# Fitting a minibinder to a pentapeptide repeat protein

The target, a pentapeptide repeat-containing protein from Trueperella pyogenes, has this sequence: MMTNAEKIQEWRNTHPAERITAEILRGVLNLDTLRGADLRGANLWDANLWDADLQGANLWHADLRNADLQNADLRHAELRHANLRDANLRGANLLNRNSGCILQIVGLYEYATCLTPTPGGWQLHIGCWHGTVASLRKLAAQDDGWPEAKGKEILRRRPLLYAIADMCDTHITNHQGLIEQLAKKWGTK

The starting minibinder: MDDLKIIVQFGNKLLTFDYDDENKTLKVKKYDLDKDTLIEEVDYSDVDYKEFVKIYKKFYPEIV

Predicted starting complex, target first:
Amino acid sequence: MMTNAEKIQEWRNTHPAERITAEILRGVLNLDTLRGADLRGANLWDANLWDADLQGANLWHADLRNADLQNADLRHAELRHANLRDANLRGANLLNRNSGCILQIVGLYEYATCLTPTPGGWQLHIGCWHGTVASLRKLAAQDDGWPEAKGKEILRRRPLLYAIADMCDTHITNHQGLIEQLAKKWGTK
Amino acid sequence: MDDLKIIVQFGNKLLTFDYDDENKTLKVKKYDLDKDTLIEEVDYSDVDYKEFVKIYKKFYPEIV
């Protein structure tokens, strides 16, 4: 009997040019909803799960690299050991202890900010910008080249970006060893 | 203008930091997620971004 991960992989093997969507997943798995879905070890690389209802879904060890999870409902989802490298979690609802130590900042003007552990390191998204905490500090030090701000707005936002960087570093320091665990499972590539 | 809100989750605990830059106030709430209860609420005044970071760092060890 095929697991859900195997059914998903079989669909992907026969549709190599298509992005998997929530509708496709429901069809492949014969589900009315993805709430509580067993997606353990699923190959969801580059999936389009924008606005998906994944509440309570089991994404343990799922491959979510480059997935679009914007505005997804991930409350009570199991994300530990998932590969979230380059995943977009902007606006996602991650309120639960199973989020894999994702730090989410809400209400930062127009920015949705998310710090996500990945096998390759800590990934930071601020609106459309992404990078590391180190690259955020480099950006904050610049007088131009900000993706969503120019001139006087850069000066007003600089102290806030440094504060965000400091808060992210605190989060990282309190989760030492997590990246090593993820890298052991997934490799760094 | 929307206020800055930080949500930090560790194990069965959730901390929220509701920062109002216009009024320079910070409200910190700590929740027990297993019991779905508010454990602690602390209000601060005269908080700029530097003081906010200091308060955030002070509360962080208590999450564990």

The site comprises a target strand (Leu103 to Val106), its flanking loops, and a helical surface from Pro159 to Asn174. The binder pairs its first strand with the target's strand and rests its helix on the helical surface. Residues numbered up to 64 are the binder's, and higher numbers are the target's.

All structures and binding changes here are computed predictions, not observations. Each design modifies the template, meaning the best design so far.

## The paired strand and neighboring helix

Problem: Is Ile7Leu/Tyr56Phe enhancing, neutral or detrimental for affinity?

Solution: Enhancing, by prediction, and this becomes the template. Leu7 keeps isoleucine's contact with Leu95 and its backbone hydrogen bond to Gln104. Phe56 gives up a hydrogen bond to Met167's backbone but still lies against Met167 and Thr170. The hydroxyl seems dispensable, though neither substitution can claim the gain alone.

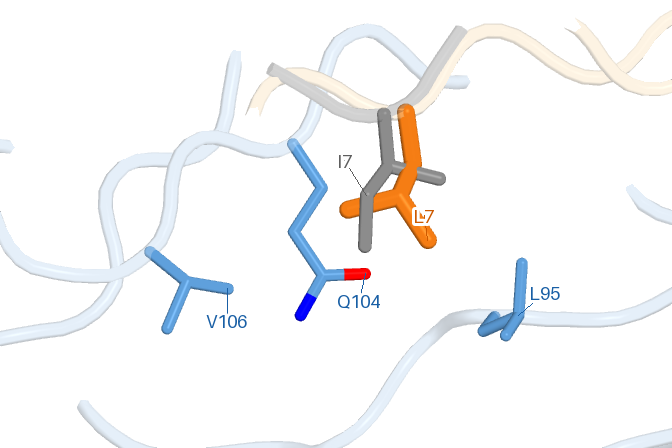
Ile7Leu near Leu95, Gln104 and Val106, with the old side chain gray, the new one orange and target residues blue. The close-ups each come from a single predicted structure, whose polar contacts are dashed; the discussion ignores those that don't recur across predictions.

Problem: Where does Leu4Phe/Lys5Asn belong: stronger binder, weaker binder or no change?

Solution: A much weaker binder is predicted, with no reliable placement on the target. In the template, Leu4 touches Ile105 and Lys5 pairs backbones with Val106. A rigid ring may crowd this spot, or asparagine may suit the strand poorly.

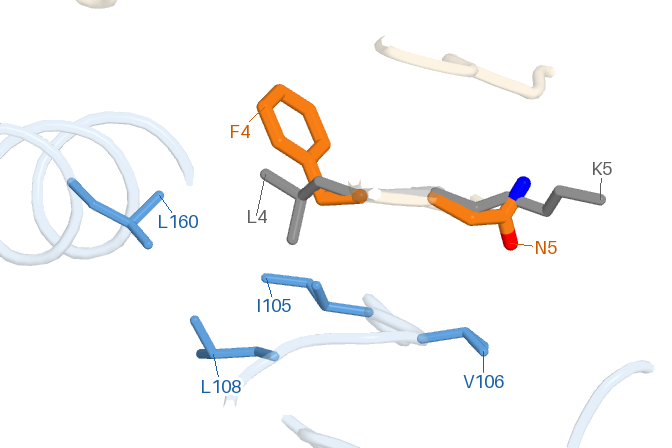
Leu4Phe/Lys5Asn laid onto the template's pose, near Ile105, Val106, Leu108 and Leu160.

Problem: Is Ile6Tyr/Tyr49Leu worth synthesizing for tighter binding?

Solution: No, it is predicted to bind worse. Ile6 touches Leu103, Ile105 and Met167. Tyrosine keeps only Ile105 of these, reaching instead to Gly107 and Leu108, whose backbone it hydrogen-bonds. Leu49 retains Pro159, Leu160 and Ala163, while Val53 loses Asp166. Poorer hydrophobic filling at position 6 is a plausible cause.

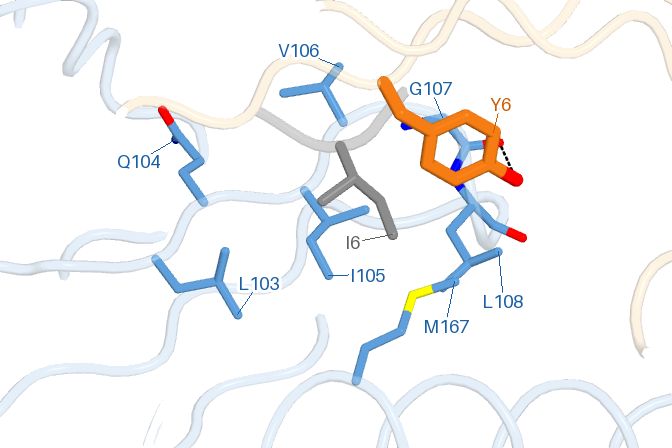
Ile6Tyr beside target residues Leu103 through Leu108 and Met167.

## The binder's helix

Problem: Should we expect Tyr60Phe to leave binding intact or change it?

Solution: Expect a change, much for the worse. Tyr60 lies against Thr170, His171 and Asn174 and hydrogen-bonds to His171. With only its hydroxyl removed, the model finds no dependable pose, suggesting that this polar patch favors a polar ring tip.

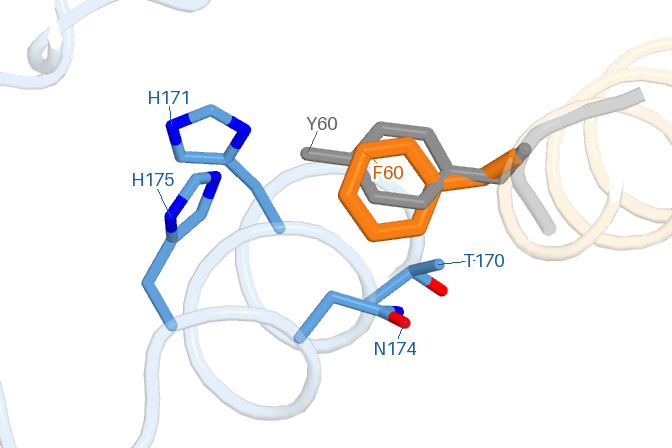
Tyr60Phe laid onto the template's pose, near Thr170, His171, Asn174 and His175.

Problem: Is Lys57Glu/Tyr60Ile a gain or a loss?

Solution: A predicted loss. Ile60 keeps Thr170 and Asn174 but loses His171, and Leu7 leaves Leu95. Closer contact of Glu57 with Thr170 and a new Asp2–Arg156 salt bridge apparently fail to compensate. Since the drop is milder than with Phe60, the missing hydroxyl cannot explain everything.

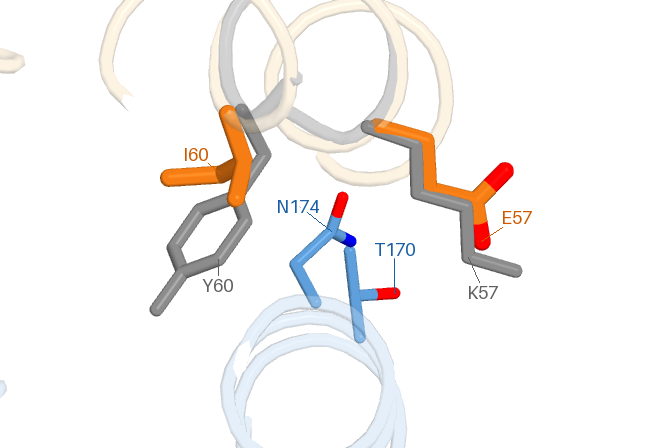
Lys57Glu/Tyr60Ile near Thr170 and Asn174, with the old binder laid onto the new pose.

Problem: Which binds more strongly, Val53Ala or the template?

Solution: The template, in the model. Valine nestles against Ala163 and Asp166, whereas alanine only grazes them, probably leaving a gap between the helices. Leu7 also loses Leu95.

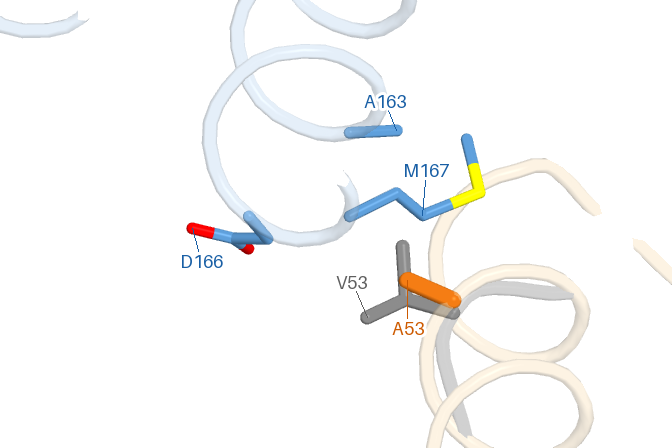
Val53Ala near Ala163, Asp166 and Met167, with the old binder laid onto the new pose.

Problem: How would you classify the effect of Phe56Ile?

Solution: Severely detrimental, by prediction, leaving no trustworthy pose. Both tyrosine and phenylalanine cover Met167 and Thr170, so a shorter, branched side chain may lack the necessary flat surface.

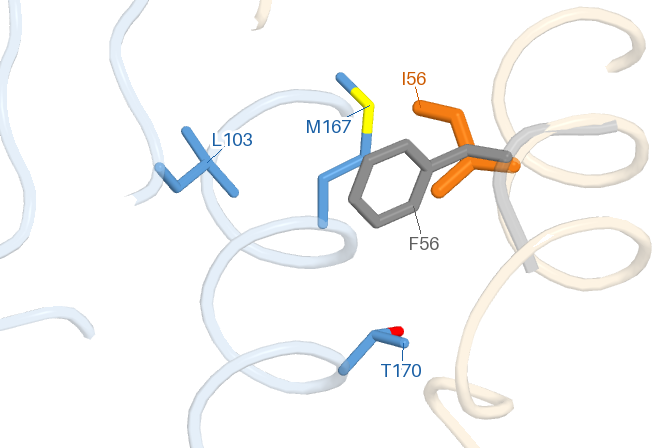
Phe56Ile laid onto the template's pose, near Leu103, Met167 and Thr170.

## The N-terminus and the helix face

Problem: Does Leu4Gly make a stronger binder, a weaker one or neither?

Solution: A weaker one, computationally. The contact with Ile105 disappears, and glycine merely brushes Val106 through Leu108. Its flexibility may also loosen the strand.

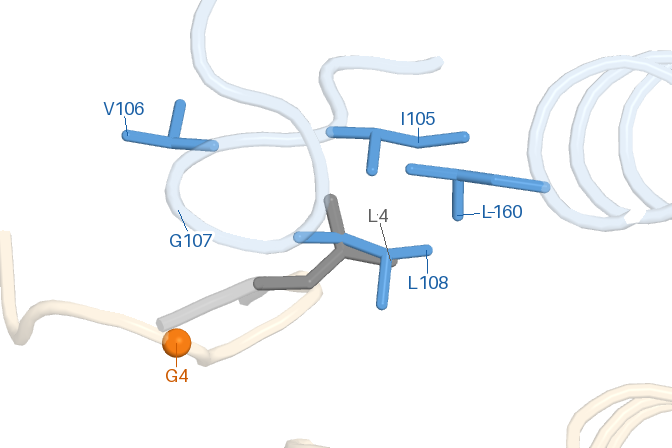
Leu4Gly beside Ile105 through Leu108 and Leu160.

Problem: Would Asp2Gln be worth making to tighten binding?

Solution: Probably not, as predicted binding is about unchanged. Aspartate hardly reaches Gly107 and Tyr109. Glutamine hydrogen-bonds to both backbones and touches Leu108, Tyr109 and Leu160. Extra contacts from a presumably mobile end need not pay, and Asp2 stays.

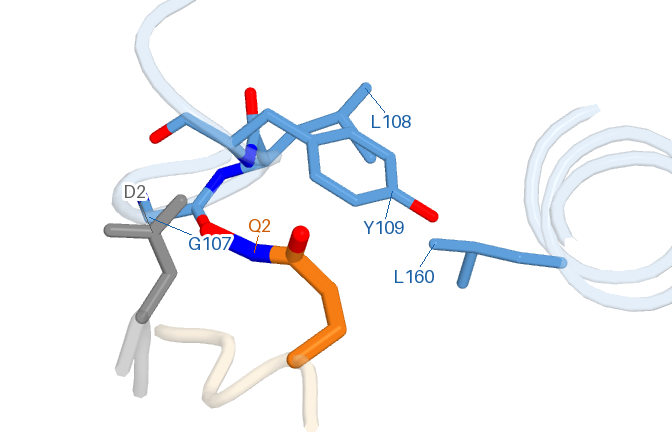
Asp2Gln near Gly107, Leu108, Tyr109 and Leu160, with the old binder laid onto the new pose.

Problem: Will Val53Phe/Tyr60Trp preserve binding or alter it?

Solution: It is expected to worsen binding greatly, and no convincing pose emerges. Phe53 may overfill the space beside Ala163 and Asp166, while Trp60 lacks the hydroxyl that can bond to His171. Either could be responsible.

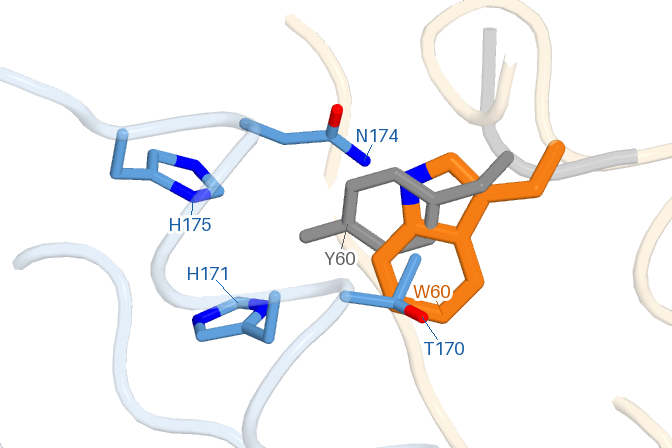
Tyr60Trp near Thr170, His171, Asn174 and His175.

Problem: Does Asp3Asn help or hurt?

Solution: Neither, since the prediction is a wash. Both loop residues only skim Val106 and Gly107, so this charge seems unimportant. Gln9 loses its hold on Asn96 without evident cost, and the template stands.

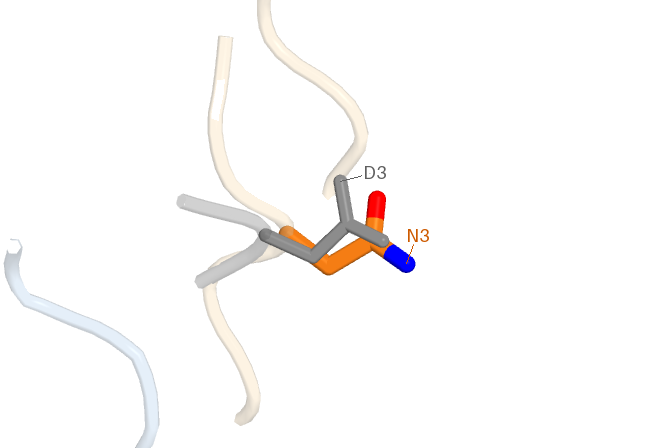
Asp3Asn, with the old binder laid onto the new pose and no target residue close enough to draw.

Problem: How does Phe52His rank against the template?

Solution: The template is predicted to bind more strongly. Phenylalanine presses on Met167, which histidine scarcely reaches. A smaller, more polar ring is probably a poorer partner for methionine.

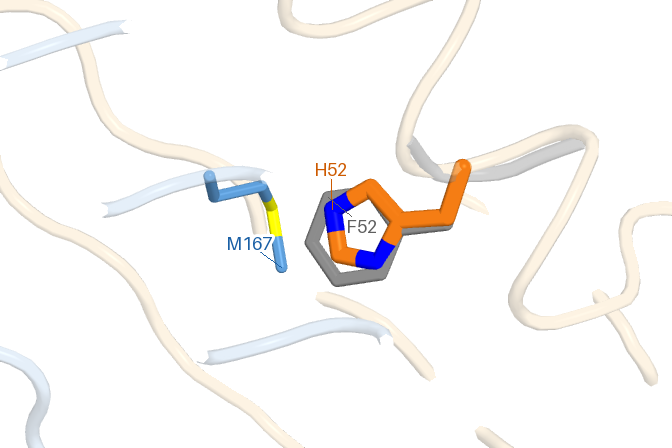
Phe52His beside Met167.

## Around the target's Arg97 loop and along the helix

Problem: Is Leu33Ala enhancing, neutral or detrimental?

Solution: Detrimental, in the model. From a binder loop, Leu33 leans on Arg97 and makes a backbone hydrogen bond to it. Alanine holds no lasting contact, and Leu7 loses Leu95, so leucine may brace this edge of the interface.

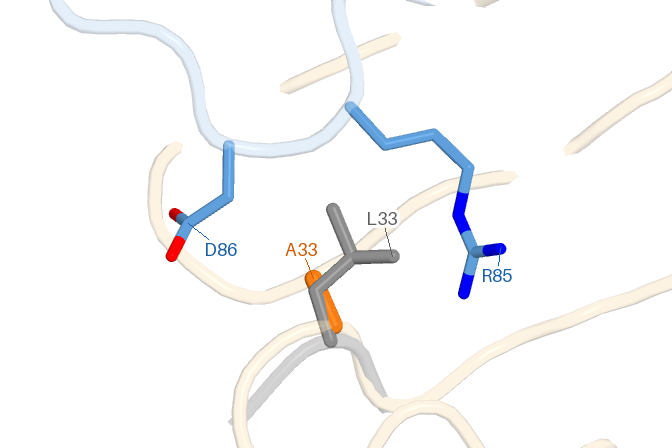
Leu33Ala with target residues Arg85 and Asp86, the old binder laid onto the new pose.

Problem: Should Gln9Thr be sorted as stronger, weaker or unchanged?

Solution: Essentially unchanged, by prediction. Glutamine touches Asn96 and Arg97 and hydrogen-bonds to their backbones. Threonine keeps Asn96 and trades Arg97 for a hydrogen bond to Ser99, while Asp2 gains a salt bridge with Arg156. The exchanges appear to balance, and Gln9 stays.

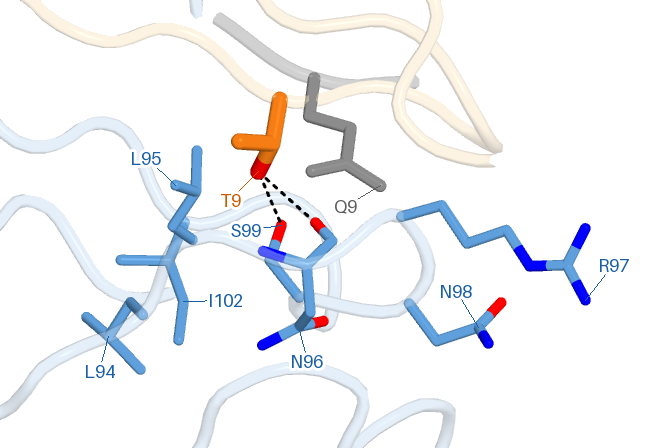
Gln9Thr beside Leu94 through Ser99 and Ile102.

Problem: Does Leu4Met/Gln9Glu merit synthesis if we want tighter binding?

Solution: Likely yes, as it is predicted to bind better, and it becomes the template. Flexible Met4 keeps Ile105 and adds Leu108 and Leu160, while Lys5 gains contact with Val106. Glu9 replaces glutamine's hydrogen bonds with a salt bridge to Arg97 and a bond to Asn98's backbone. Both hydrophobic reach and charge pairing could contribute.

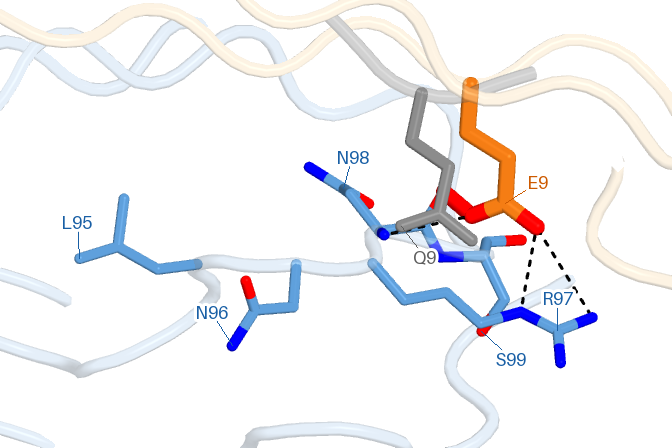
Gln9Glu beside Leu95 through Ser99.

Problem: Should Met4Phe/Tyr60Asn leave binding as it is?

Solution: No, the predicted change is much for the worse. Phe4 loses methionine's hydrophobic contacts, and short Asn60 touches and hydrogen-bonds to Thr170 alone, abandoning His171, Asn174 and His175. The binder shifts, breaking the Lys5–Val106 pairing and moving Glu9 from Arg97 toward Leu95. The blame cannot be divided between the substitutions.

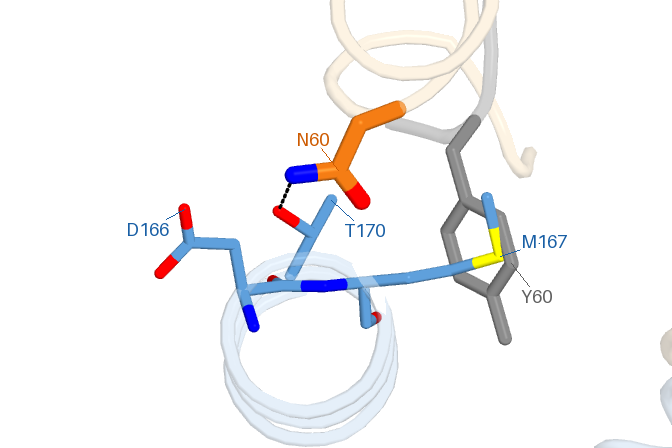
Tyr60Asn near Asp166, Met167 and Thr170, with the old binder laid onto the new pose.

Problem: Is Pro61Glu a gain or a loss for binding?

Solution: A large predicted gain, and it is kept. The contacts do not explain it: neither residue steadily touches the target, and the Met4–Leu160 and Lys5–Val106 packing is lost. Proline lacks a backbone NH, so replacing it may steady the helix carrying Tyr60.

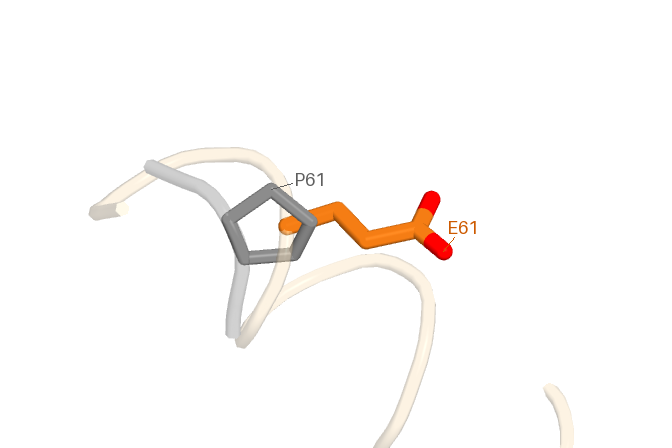
Pro61Glu, with no target residue close enough to draw.

## The whole interface

The best design carries Leu4Met/Ile7Leu/Gln9Glu/Tyr56Phe/Pro61Glu and is predicted to bind far better than the start, with a confidently modelled interface.

Its sequence: MDDMKILVEFGNKLLTFDYDDENKTLKVKKYDLDKDTLIEEVDYSDVDYKEFVKIFKKFYEEIV

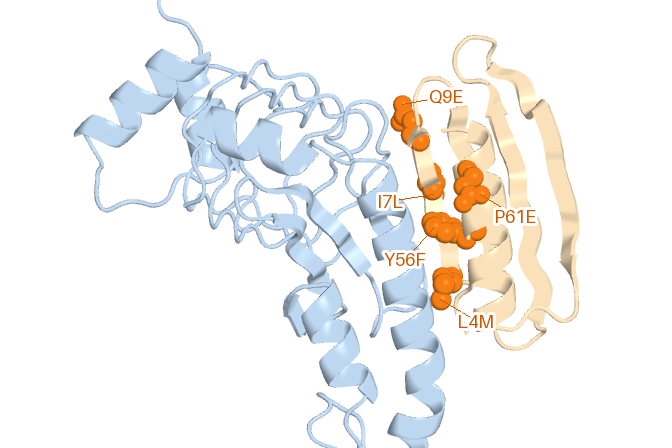
The final complex, with the target pale blue, the binder pale orange and side chains that differ from the start as orange spheres.

Along the strand, the predictions favor backbone pairing of Lys5 with Val106 and flexible or branched hydrophobic side chains: Met4 against Ile105 and Leu108, Ile6 against Ile105 and Met167, and Leu7 against Leu95. At Arg97, they favor Leu33 for packing and accommodate acidic Glu9, whose gain came together with Met4.

Along the helix, Tyr49 covers Pro159, Leu160 and Ala163. The predictions favor nonpolar rings at 52 and 56 over Met167, compact valine at 53, tyrosine at 60 to hydrogen-bond with the target's histidines, and glutamate over proline at 61. Positions 2 and 3 appear tolerant.

They disfavor shrinking residues 4, 33 or 53, histidine at 52 and isoleucine at 56. Every design that replaces Tyr60 also fares worse, as do those with bulky rings at 4, 6 or 53, although those rings are tested only alongside other substitutions.